# Fitting a nanobody to a Ferrovibrio PAS domain protein

A glutamine on a helix sits at the center of this site, hydrogen-bonded to the backbone of the starting nanobody's CDR3 loop. The target is a PAS domain-containing protein from Ferrovibrio sp., possibly just one domain of it. Nothing was measured in a lab: the structures are predicted, and each effect is called computationally.

Target sequence: MIETTPERPRIQERPAPEDLLLQDLLAYWQSKIGPDGRLPSRSDIDPAERTHLLPYLFLIDVESGTGPQPAYRVRLLGTAQSVIYNGSFAGQTIDQMMGSKATLFRHAFDQVRLRRGPVGYAGKLIWWFGKEWIDFESIQMPLAGDGENVDMIIGAAVFSIMGRKWG

Starting nanobody: QVQLVESGGGLVQAGGSLRLSCAASGITFRPSLMAWYRQDPGKQRALVARITAGGNTYYDDSVKGRFTISRDNAKNTVHLQMNSLKPEDTAVYYCNAIPYYSTKHYWGQGTQVTVSS

Computed backbone of the complex, before any changes:
Amino acid sequence: MIETTPERPRIQERPAPEDLLLQDLLAYWQSKIGPDGRLPSRSDIDPAERTHLLPYLFLIDVESGTGPQPAYRVRLLGTAQSVIYNGSFAGQTIDQMMGSKATLFRHAFDQVRLRRGPVGYAGKLIWWFGKEWIDFESIQMPLAGDGENVDMIIGAAVFSIMGRKWG
Amino acid sequence: QVQLVESGGGLVQAGGSLRLSCAASGITFRPSLMAWYRQDPGKQRALVARITAGGNTYYDDSVKGRFTISRDNAKNTVHLQMNSLKPEDTAVYYCNAIPYYSTKHYWGQGTQVTVSS
């Protein structure tokens, strides 16, 4: 009899980031929140202020108005992301990029939109064939050009292989 | 219930030094970002310095090289060492914190710093 492992989650939401690069990005994003809690806009974020994060960053456009749910479109994947996924995917939707695994990403991005706040995850890279043994940690945060309506998601992910950080 | 309490403000001659301290209390409070802001009369609060839990810092250009921010994560305290003070540094200084995965700023009541010529 072979014991299965499906009851143990392979991806878990985390209450705080462990990785120092992710902590830095979170604090940078938080530094741009107005005193009344208004969300930062894309123009408040200058990647040149955090060049060490660039390989790990991603930017996702939130596109509404074509159906009952928004589309999520890749604006940018940093080089560490692009190597893991073997592509930049700029201009493609998450559905085009991830195929049948897109629901995992849509769920995470939906949480960012609905909570209007940051979320973080850690676990195994179960959405990418042949790389399911890679550990990851990620954080995602909303951006809103008007301070209220989420129109973009900024985030980062770090990866480790056999306990060693990759990228 | 979260409280931020500042101390260490006061009157000092130009060229002098002050050390501001801020303690955060609340059994479940976990600050991700801690910062010092200052407010001139009739103006909005402006960032002076910030520090992450991992020790990364940022300083406004007007205070670089003169001010140093530090924090003690075990005590949830943040400090601002202010050296070479100028009359232009006169302001009410506010402690600020944002918990992990939060958009909410928590503020202290402020402490007055006055730098005389």
């Amino acid at each position: 009899m072979i014991e299965t492992t499906p009851e143990r989650p392979r991806i878990q939401e985390r209450p705080a980031p462990e990785d120092l690069l992710l902590q830095d990005l979170l604090a940078y994003w938080q530094s741009k929140i107005g005193p009344d809690g208004r969300l930062p806009s894309r123009s408040d974020i200058d990647p040149a202020e955090r060049t060490h994060l660039l390989p790990y960053l991603f930017l996702i456009d939130v596109e509404s108005g074509t159906g009952p749910q928004p589309a999520y479109r890749v604006r940018l994947l940093g080089t560490a992301q692009s190597v893991i996924y073997n592509g930049s995917f700029a201009g493609q939707t998450i559905d085009q990029m991830m195929g049948s695994k897109a629901t995992l990403f849509r769920h995470a991005f939906d949480q960012v939109r609905l909570r209007r706040g940051p979320v973080g995850y850690a676990g195994k890279l179960i959405w990418w064939f042949g790389k399911e043994w890679i550990d990851f940690e990620s954080i995602q945060m909303p951006l809103a050009g008007d301070g209220e309506n989420v129109d973009m998601i900024i985030g980062a992910a770090v990866f480790s292989i056999m306990g060693r950080k990759w990228g | 219930q979260v409280q931020l309490v500042e101390s260490g403000g006061g009157l000092v001659q130009a060229g002098g030094s002050l050390r501001l301290s801020c303690a955060a209390s609340g059994i479940t409070f976990r600050p991700s970002l801690m910062a010092w802001y200052r407010q001139d009369p009739g103006k909005q609060r402006a960032l002076v310095a910030r520090i992450t839990a991992g020790g990364n810092t940022y300083y406004d250009d007007s205070v670089k090289g003169r001010f140093t921010i530090s924090r003690d994560n075990a005590k949830n305290t943040v400090h601002l060492q202010m050296n070479s003070l100028k009359p232009e540094d006169t302001a009410v200084y506010y402690c600020n914190a944002i918990p992990y995965y939060s958009t909410k700023h928590y503020w202290g009541q402020g402490t007055q710093v006055t730098v005389s010529s």

Numbering is sequential along each chain, not an antibody scheme. Mutations are always on the binder, and each trial is compared with the working design, meaning the best so far.

## The CDR3 tip and the proline-rich patch

Trial 1 is L33→D + R50→Y + Y100→F + Y101→T, and the predicted interaction weakens. At the start, binder Y100 and Y101 cover target A16, P17 and L26, with Y101 also reaching target P15, P118, G120 and I139. The variant has no reliable pose, so its contacts are unknown. Threonine may cover too little of this nonpolar patch, but its effect is not isolated.

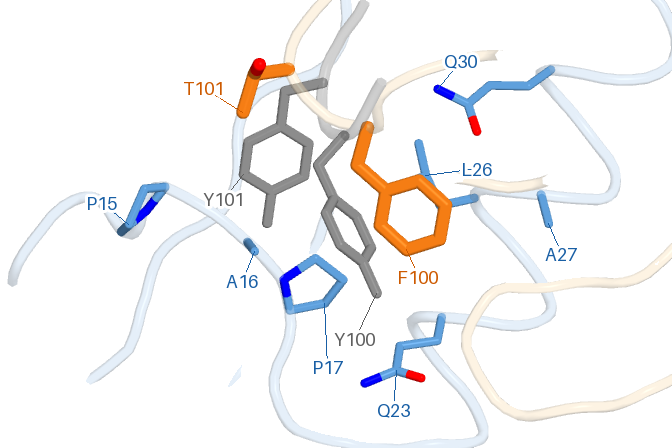
Y101→T and Y100→F overlaid on the earlier pose near target P15, P17 and L26, with old side chains gray, new ones orange and target residues blue. Each close-up shows one of several predicted models, with close polar atoms joined by dashes; some don't hold up in repeat predictions, and the text doesn't count them.

Trial 2, R50→K + A53→S + G54→E + Y101→L, lowers expected affinity. Binder A53 and G54 contribute little beforehand, whereas binder R50 rests on target S31 and Y101 spans the proline-rich patch. With no dependable new pose, the cause stays open.

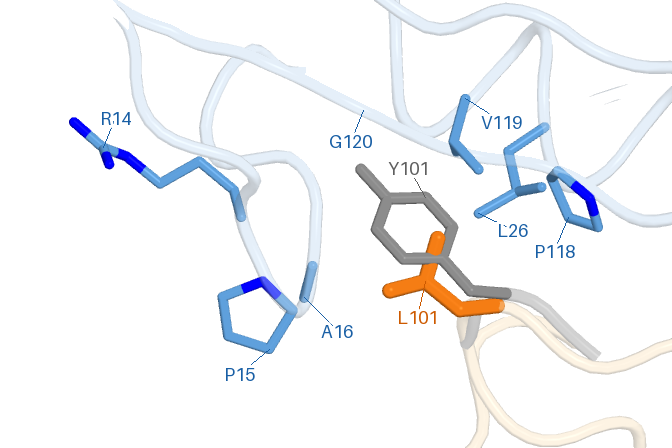
Y101→L overlaid on the earlier pose near target P15, L26 and P118.

For trial 3, R50→G + I98→A + Y100→W + Y101→K, the computed change in binding is a decrease. The mutations trim side chains that touch target S31 and Q30 and bring a charge to the nonpolar patch. Either could hurt, though the model cannot place this variant confidently.

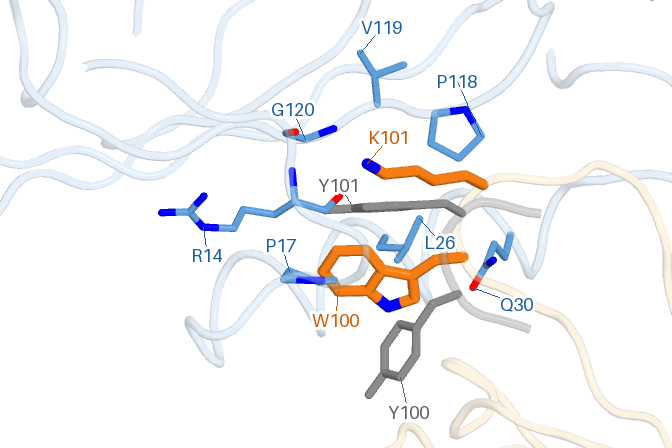
Y101→K and Y100→W overlaid on the earlier pose near target R14, L26 and P118.

Trial 4, P31→R + Y100→S + Y101→L, comes out negative for predicted binding. Binder P31 has no steady contact to lose, while both tip rings disappear, and no clear pose emerges. The starting sequence remains the working design.

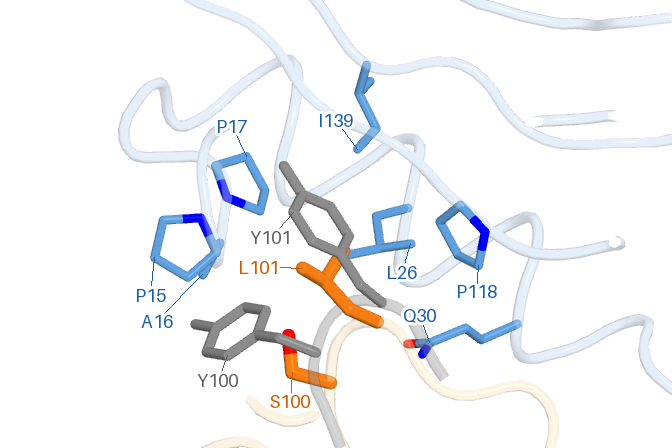
Y101→L and Y100→S beside target P17, L26 and P118.

## CDR2, the helix face and neighboring loops

With R50→Y + N56→R + T103→V in trial 5, binding is predicted to improve greatly. Binder Y50 keeps the contact with target S31, adds target A27 and hydrogen-bonds to the target's own R50. Binder R56 forms a salt bridge with target D24, which asparagine only grazed. Binder V103 lies on target W29 and I33 as threonine did, plausibly a better match for those hydrophobic groups. Any of the three may contribute, and all are carried forward.

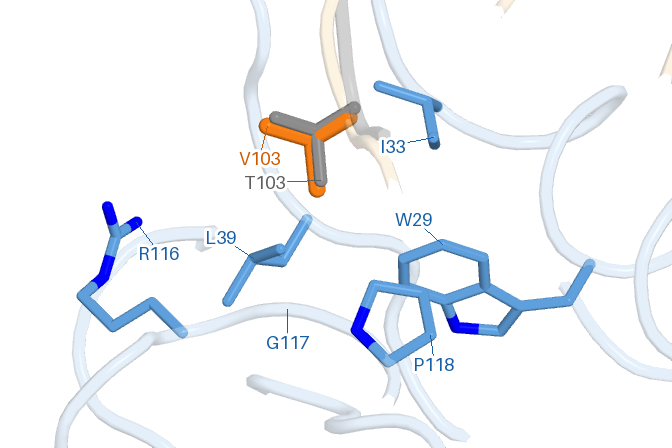
T103→V beside target W29, I33 and P118.

As far as modelled binding goes, trial 6, Y50→D + Y58→F, is strongly detrimental. The pose becomes uncertain. Binder Y58 only brushes target R50, so the likelier cost is removing the Y50 ring from target A27 and S31. An opposite charge near that arginine is apparently not enough here.

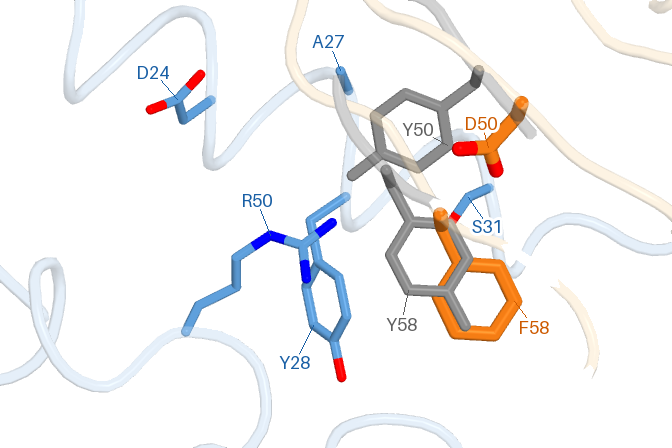
Y50→D and Y58→F near target A27, S31 and R50.

In trial 7, P31→R + R56→S, the predicted interaction strengthens. Binder R31 reaches target P15 and A16, where proline made no steady contact. Binder S56 gives up the salt bridge to target D24, so that bridge seems dispensable. The new packing may outweigh this and other losses, including the hydrogen bond from binder S32 to target Q30. Both mutations join the working design.

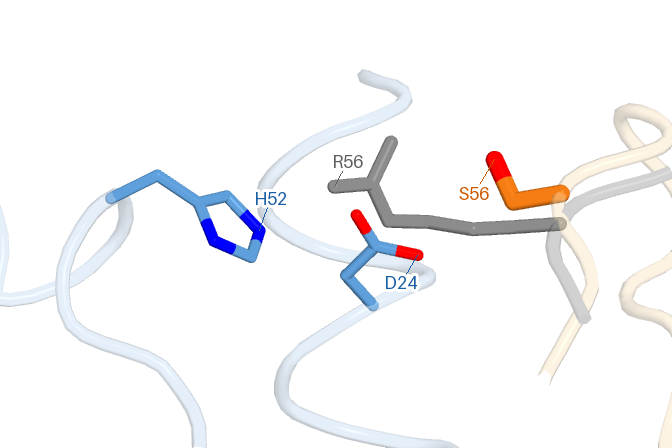
R56→S near target D24 and H52.

Trial 8, T52→N + A53→M + Y100→S + Y101→L, raises expected affinity, and all four are kept. Binder N52 sits on target A27 instead of Q23, and binder M53 lies against target A16 and Q23, where alanine hardly reached. Meanwhile the tip covers less: S100 only skims the surface, and L101 retains target P15 and P118. Binder H105 regains contacts with target G34 and P35 that lapsed in trial 7.

The same tip mutations were part of the loss in trial 4, so context matters. Perhaps a better-anchored CDR2 makes the large rings unnecessary.

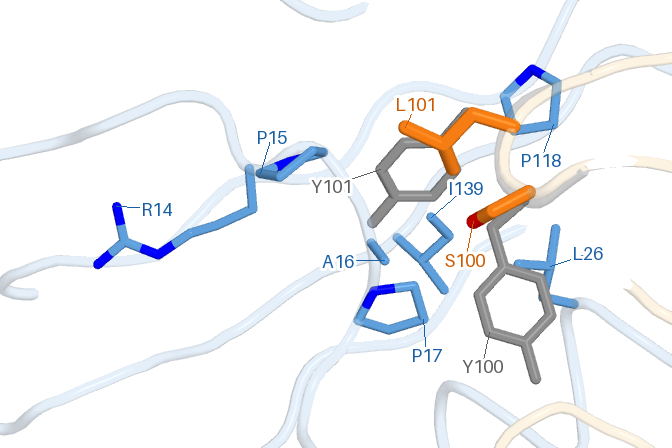
Y101→L and Y100→S beside target P15, L26, P118 and I139.

## The CDR3 flanks, from target Q30 to P35

For trial 9, I98→M + S102→W, computed binding drops sharply. In the working design, binder I98 leans on target Q30 and the backbone of binder S102 hydrogen-bonds to it. No trustworthy pose remains. A bulky indole or the loss of isoleucine's branching could disturb this arrangement.

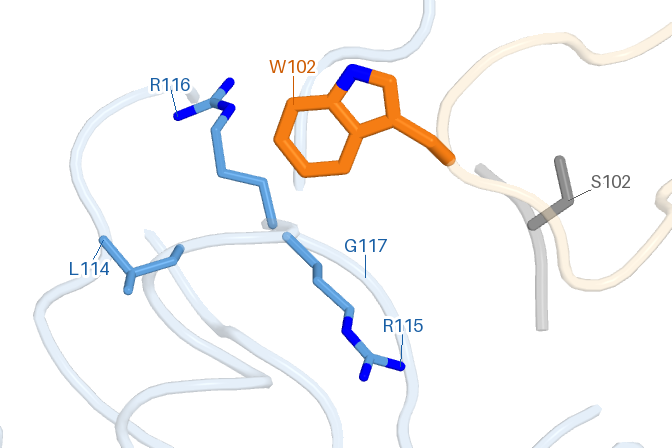
S102→W overlaid on the earlier pose near target R115, R116 and G117.

Trial 10, R31→G + I98→V + S100→A, is strongly negative for predicted binding. Glycine loses the arginine's contact with target A16, while valine still touches target Q30 and alanine stays marginal. Although unchanged, binder H105 loses its hydrogen bonds to the backbone of target I33 and G34 and its contact with target P35. Binder L101 gains target A16 and L26, which suggests the loop shifts at the histidine's expense.

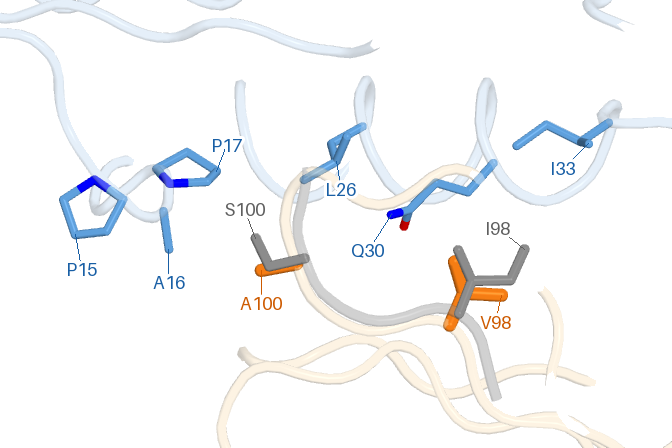
S100→A and I98→V near target P15, A16 and Q30.

With R31→F + I98→L + H105→W in trial 11, binding is expected to deteriorate badly. The replaced residues touch target A16, Q30 and the I33 to P35 loop, respectively, and their successors cannot be placed reliably. Tryptophan may be unable to reproduce histidine's hydrogen-bond geometry.

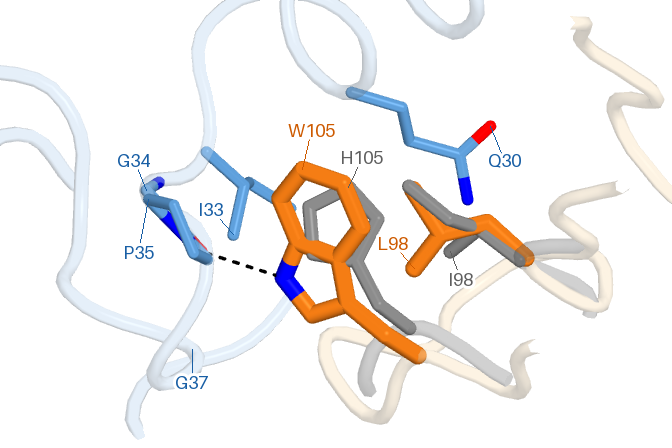
H105→W and I98→L near target Q30, I33, G34 and P35.

## Around target A27 and S31

For modelled binding, trial 12, L33→F + Y50→L + Y58→L + S102→P, is highly detrimental and leaves the pose unresolved. Phenylalanine might crowd the spot where binder L33 meets target A27 and Q30. Leucine at binder position 50 cannot hydrogen-bond to target R50, and proline removes a backbone NH beside target Q30.

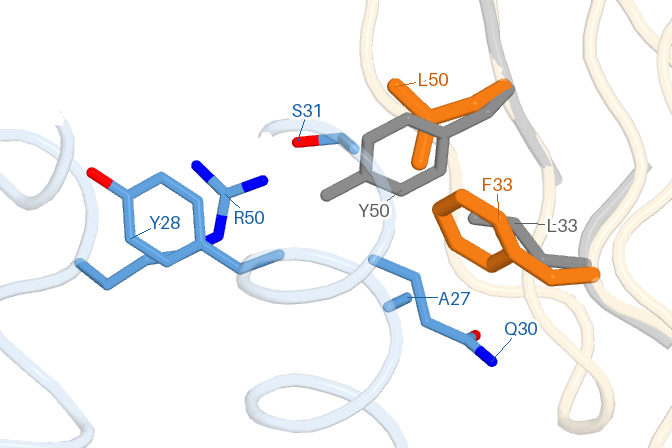
L33→F and Y50→L overlaid on the earlier pose near target A27, Q30 and R50.

In trial 13, Y50→M + N52→I, the predicted interaction is much weaker, with no convincing pose. Both original residues touch target A27 and carry polar groups that the replacements lack. Hydrophobicity alone seems insufficient on this face.

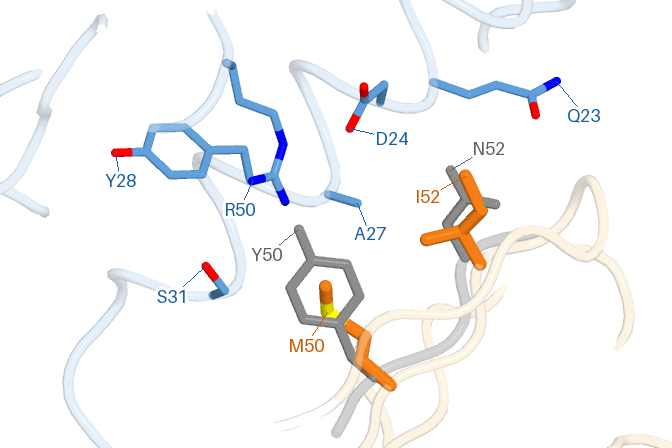
Y50→M and N52→I near target A27, S31 and R50.

## Across CDR3 and CDR2

Trial 14, P99→A + L101→V + V103→I + H105→F, cuts expected affinity steeply. Binder P99 may shape the backbone that bonds to target Q30, and phenylalanine cannot make histidine's side-chain hydrogen bonds. The other mutations resize the groups on target P118 and W29. Without a credible pose, these explanations remain guesses.

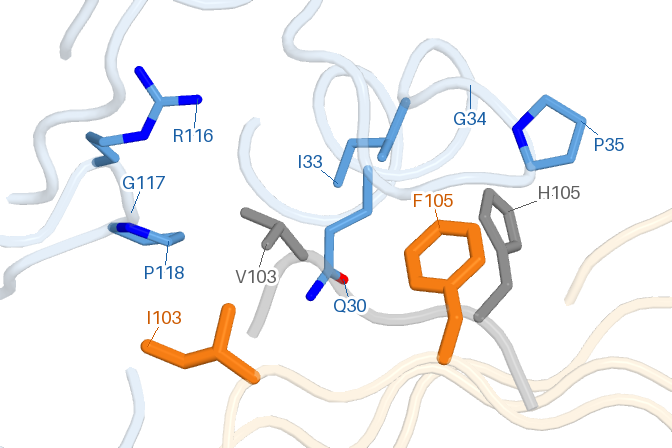
V103→I and H105→F overlaid on the earlier pose near target I33, G34 and P35.

For trial 15, Y50→R + L101→Y, the computed change in binding is a large decrease. Both mutations restore starting residues. Binder Y101 recovers its broad coverage of the proline-rich patch. Binder R50 still touches target S31, but it loses target A27 and the hydrogen bond, and puts a positive charge close to target R50. Since Y101 was present in the improved designs of trials 5 and 7, the arginine is the likelier culprit.

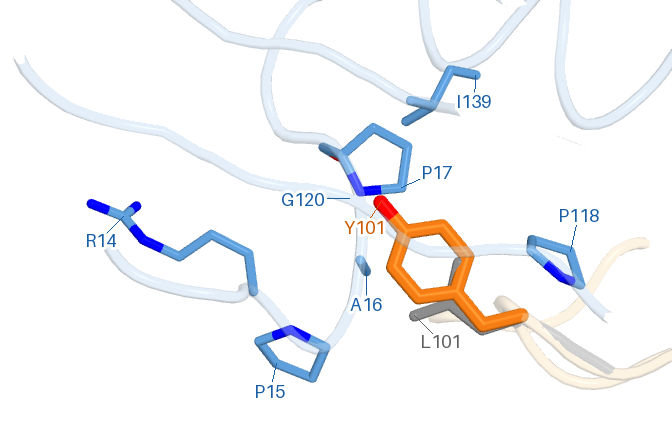
L101→Y beside target P15, P17, P118 and I139.

Trial 16, Y50→L + Y58→W + S102→P + H105→R, comes out heavily negative for predicted binding. It alters the hydrogen-bond partners of target R50, Q30 and the I33 and G34 backbone all at once. The model finds no settled pose, so no single mutation can be blamed.

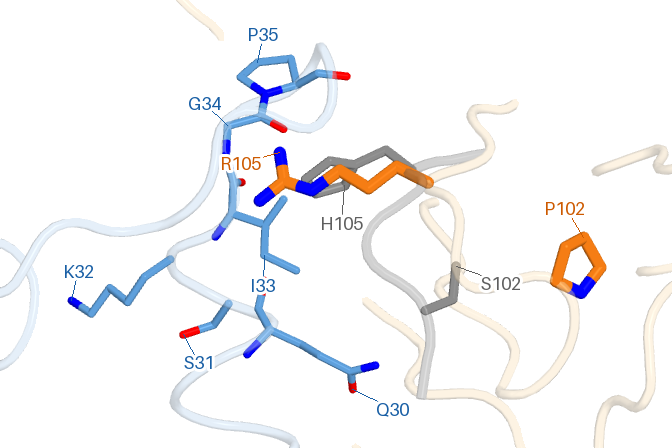
H105→R and S102→P overlaid on the earlier pose near target Q30, I33 and G34.

## The whole interface

The best design is the one from trial 8, which has a confidently modelled interface and is predicted to bind far better than the start. Its net mutations are P31→R + R50→Y + T52→N + A53→M + N56→S + Y100→S + Y101→L + T103→V.

Final nanobody: QVQLVESGGGLVQAGGSLRLSCAASGITFRRSLMAWYRQDPGKQRALVAYINMGGSTYYDDSVKGRFTISRDNAKNTVHLQMNSLKPEDTAVYYCNAIPSLSVKHYWGQGTQVTVSS

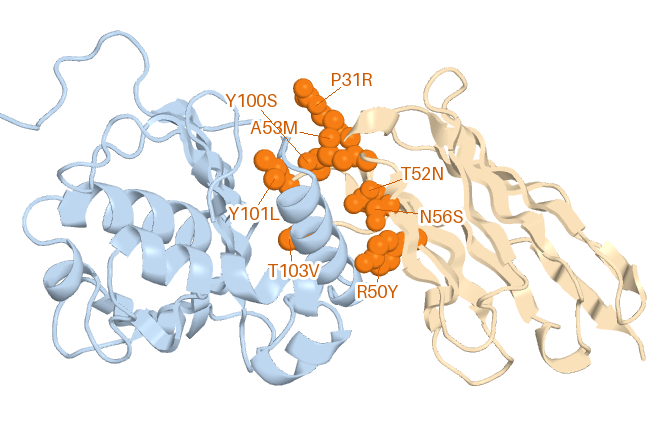
The final complex, with the target pale blue, the binder pale orange and side chains that differ from the start as orange spheres.

No mutation was tried alone, so what this target wants is inferred from combinations. Along the helix, the predictions favor tyrosine at binder position 50, with a ring for target A27 and S31 and a hydroxyl for target R50. Nearby they favor binder L33, a small polar residue at 52, and long side chains at 31 and 53 that reach target A16.

In CDR3, they favor keeping I98, P99 and S102 around target Q30, a compact hydrophobe at 103 against target W29 and I33, and histidine at 105 for the target's loop backbone. Serine and leucine suffice at 100 and 101 alongside the remodelled CDR2, and a salt bridge from 56 looks optional.

The predictions argue against charged or aliphatic residues at binder position 50, proline or bulk at 102, and replacing I98 or H105.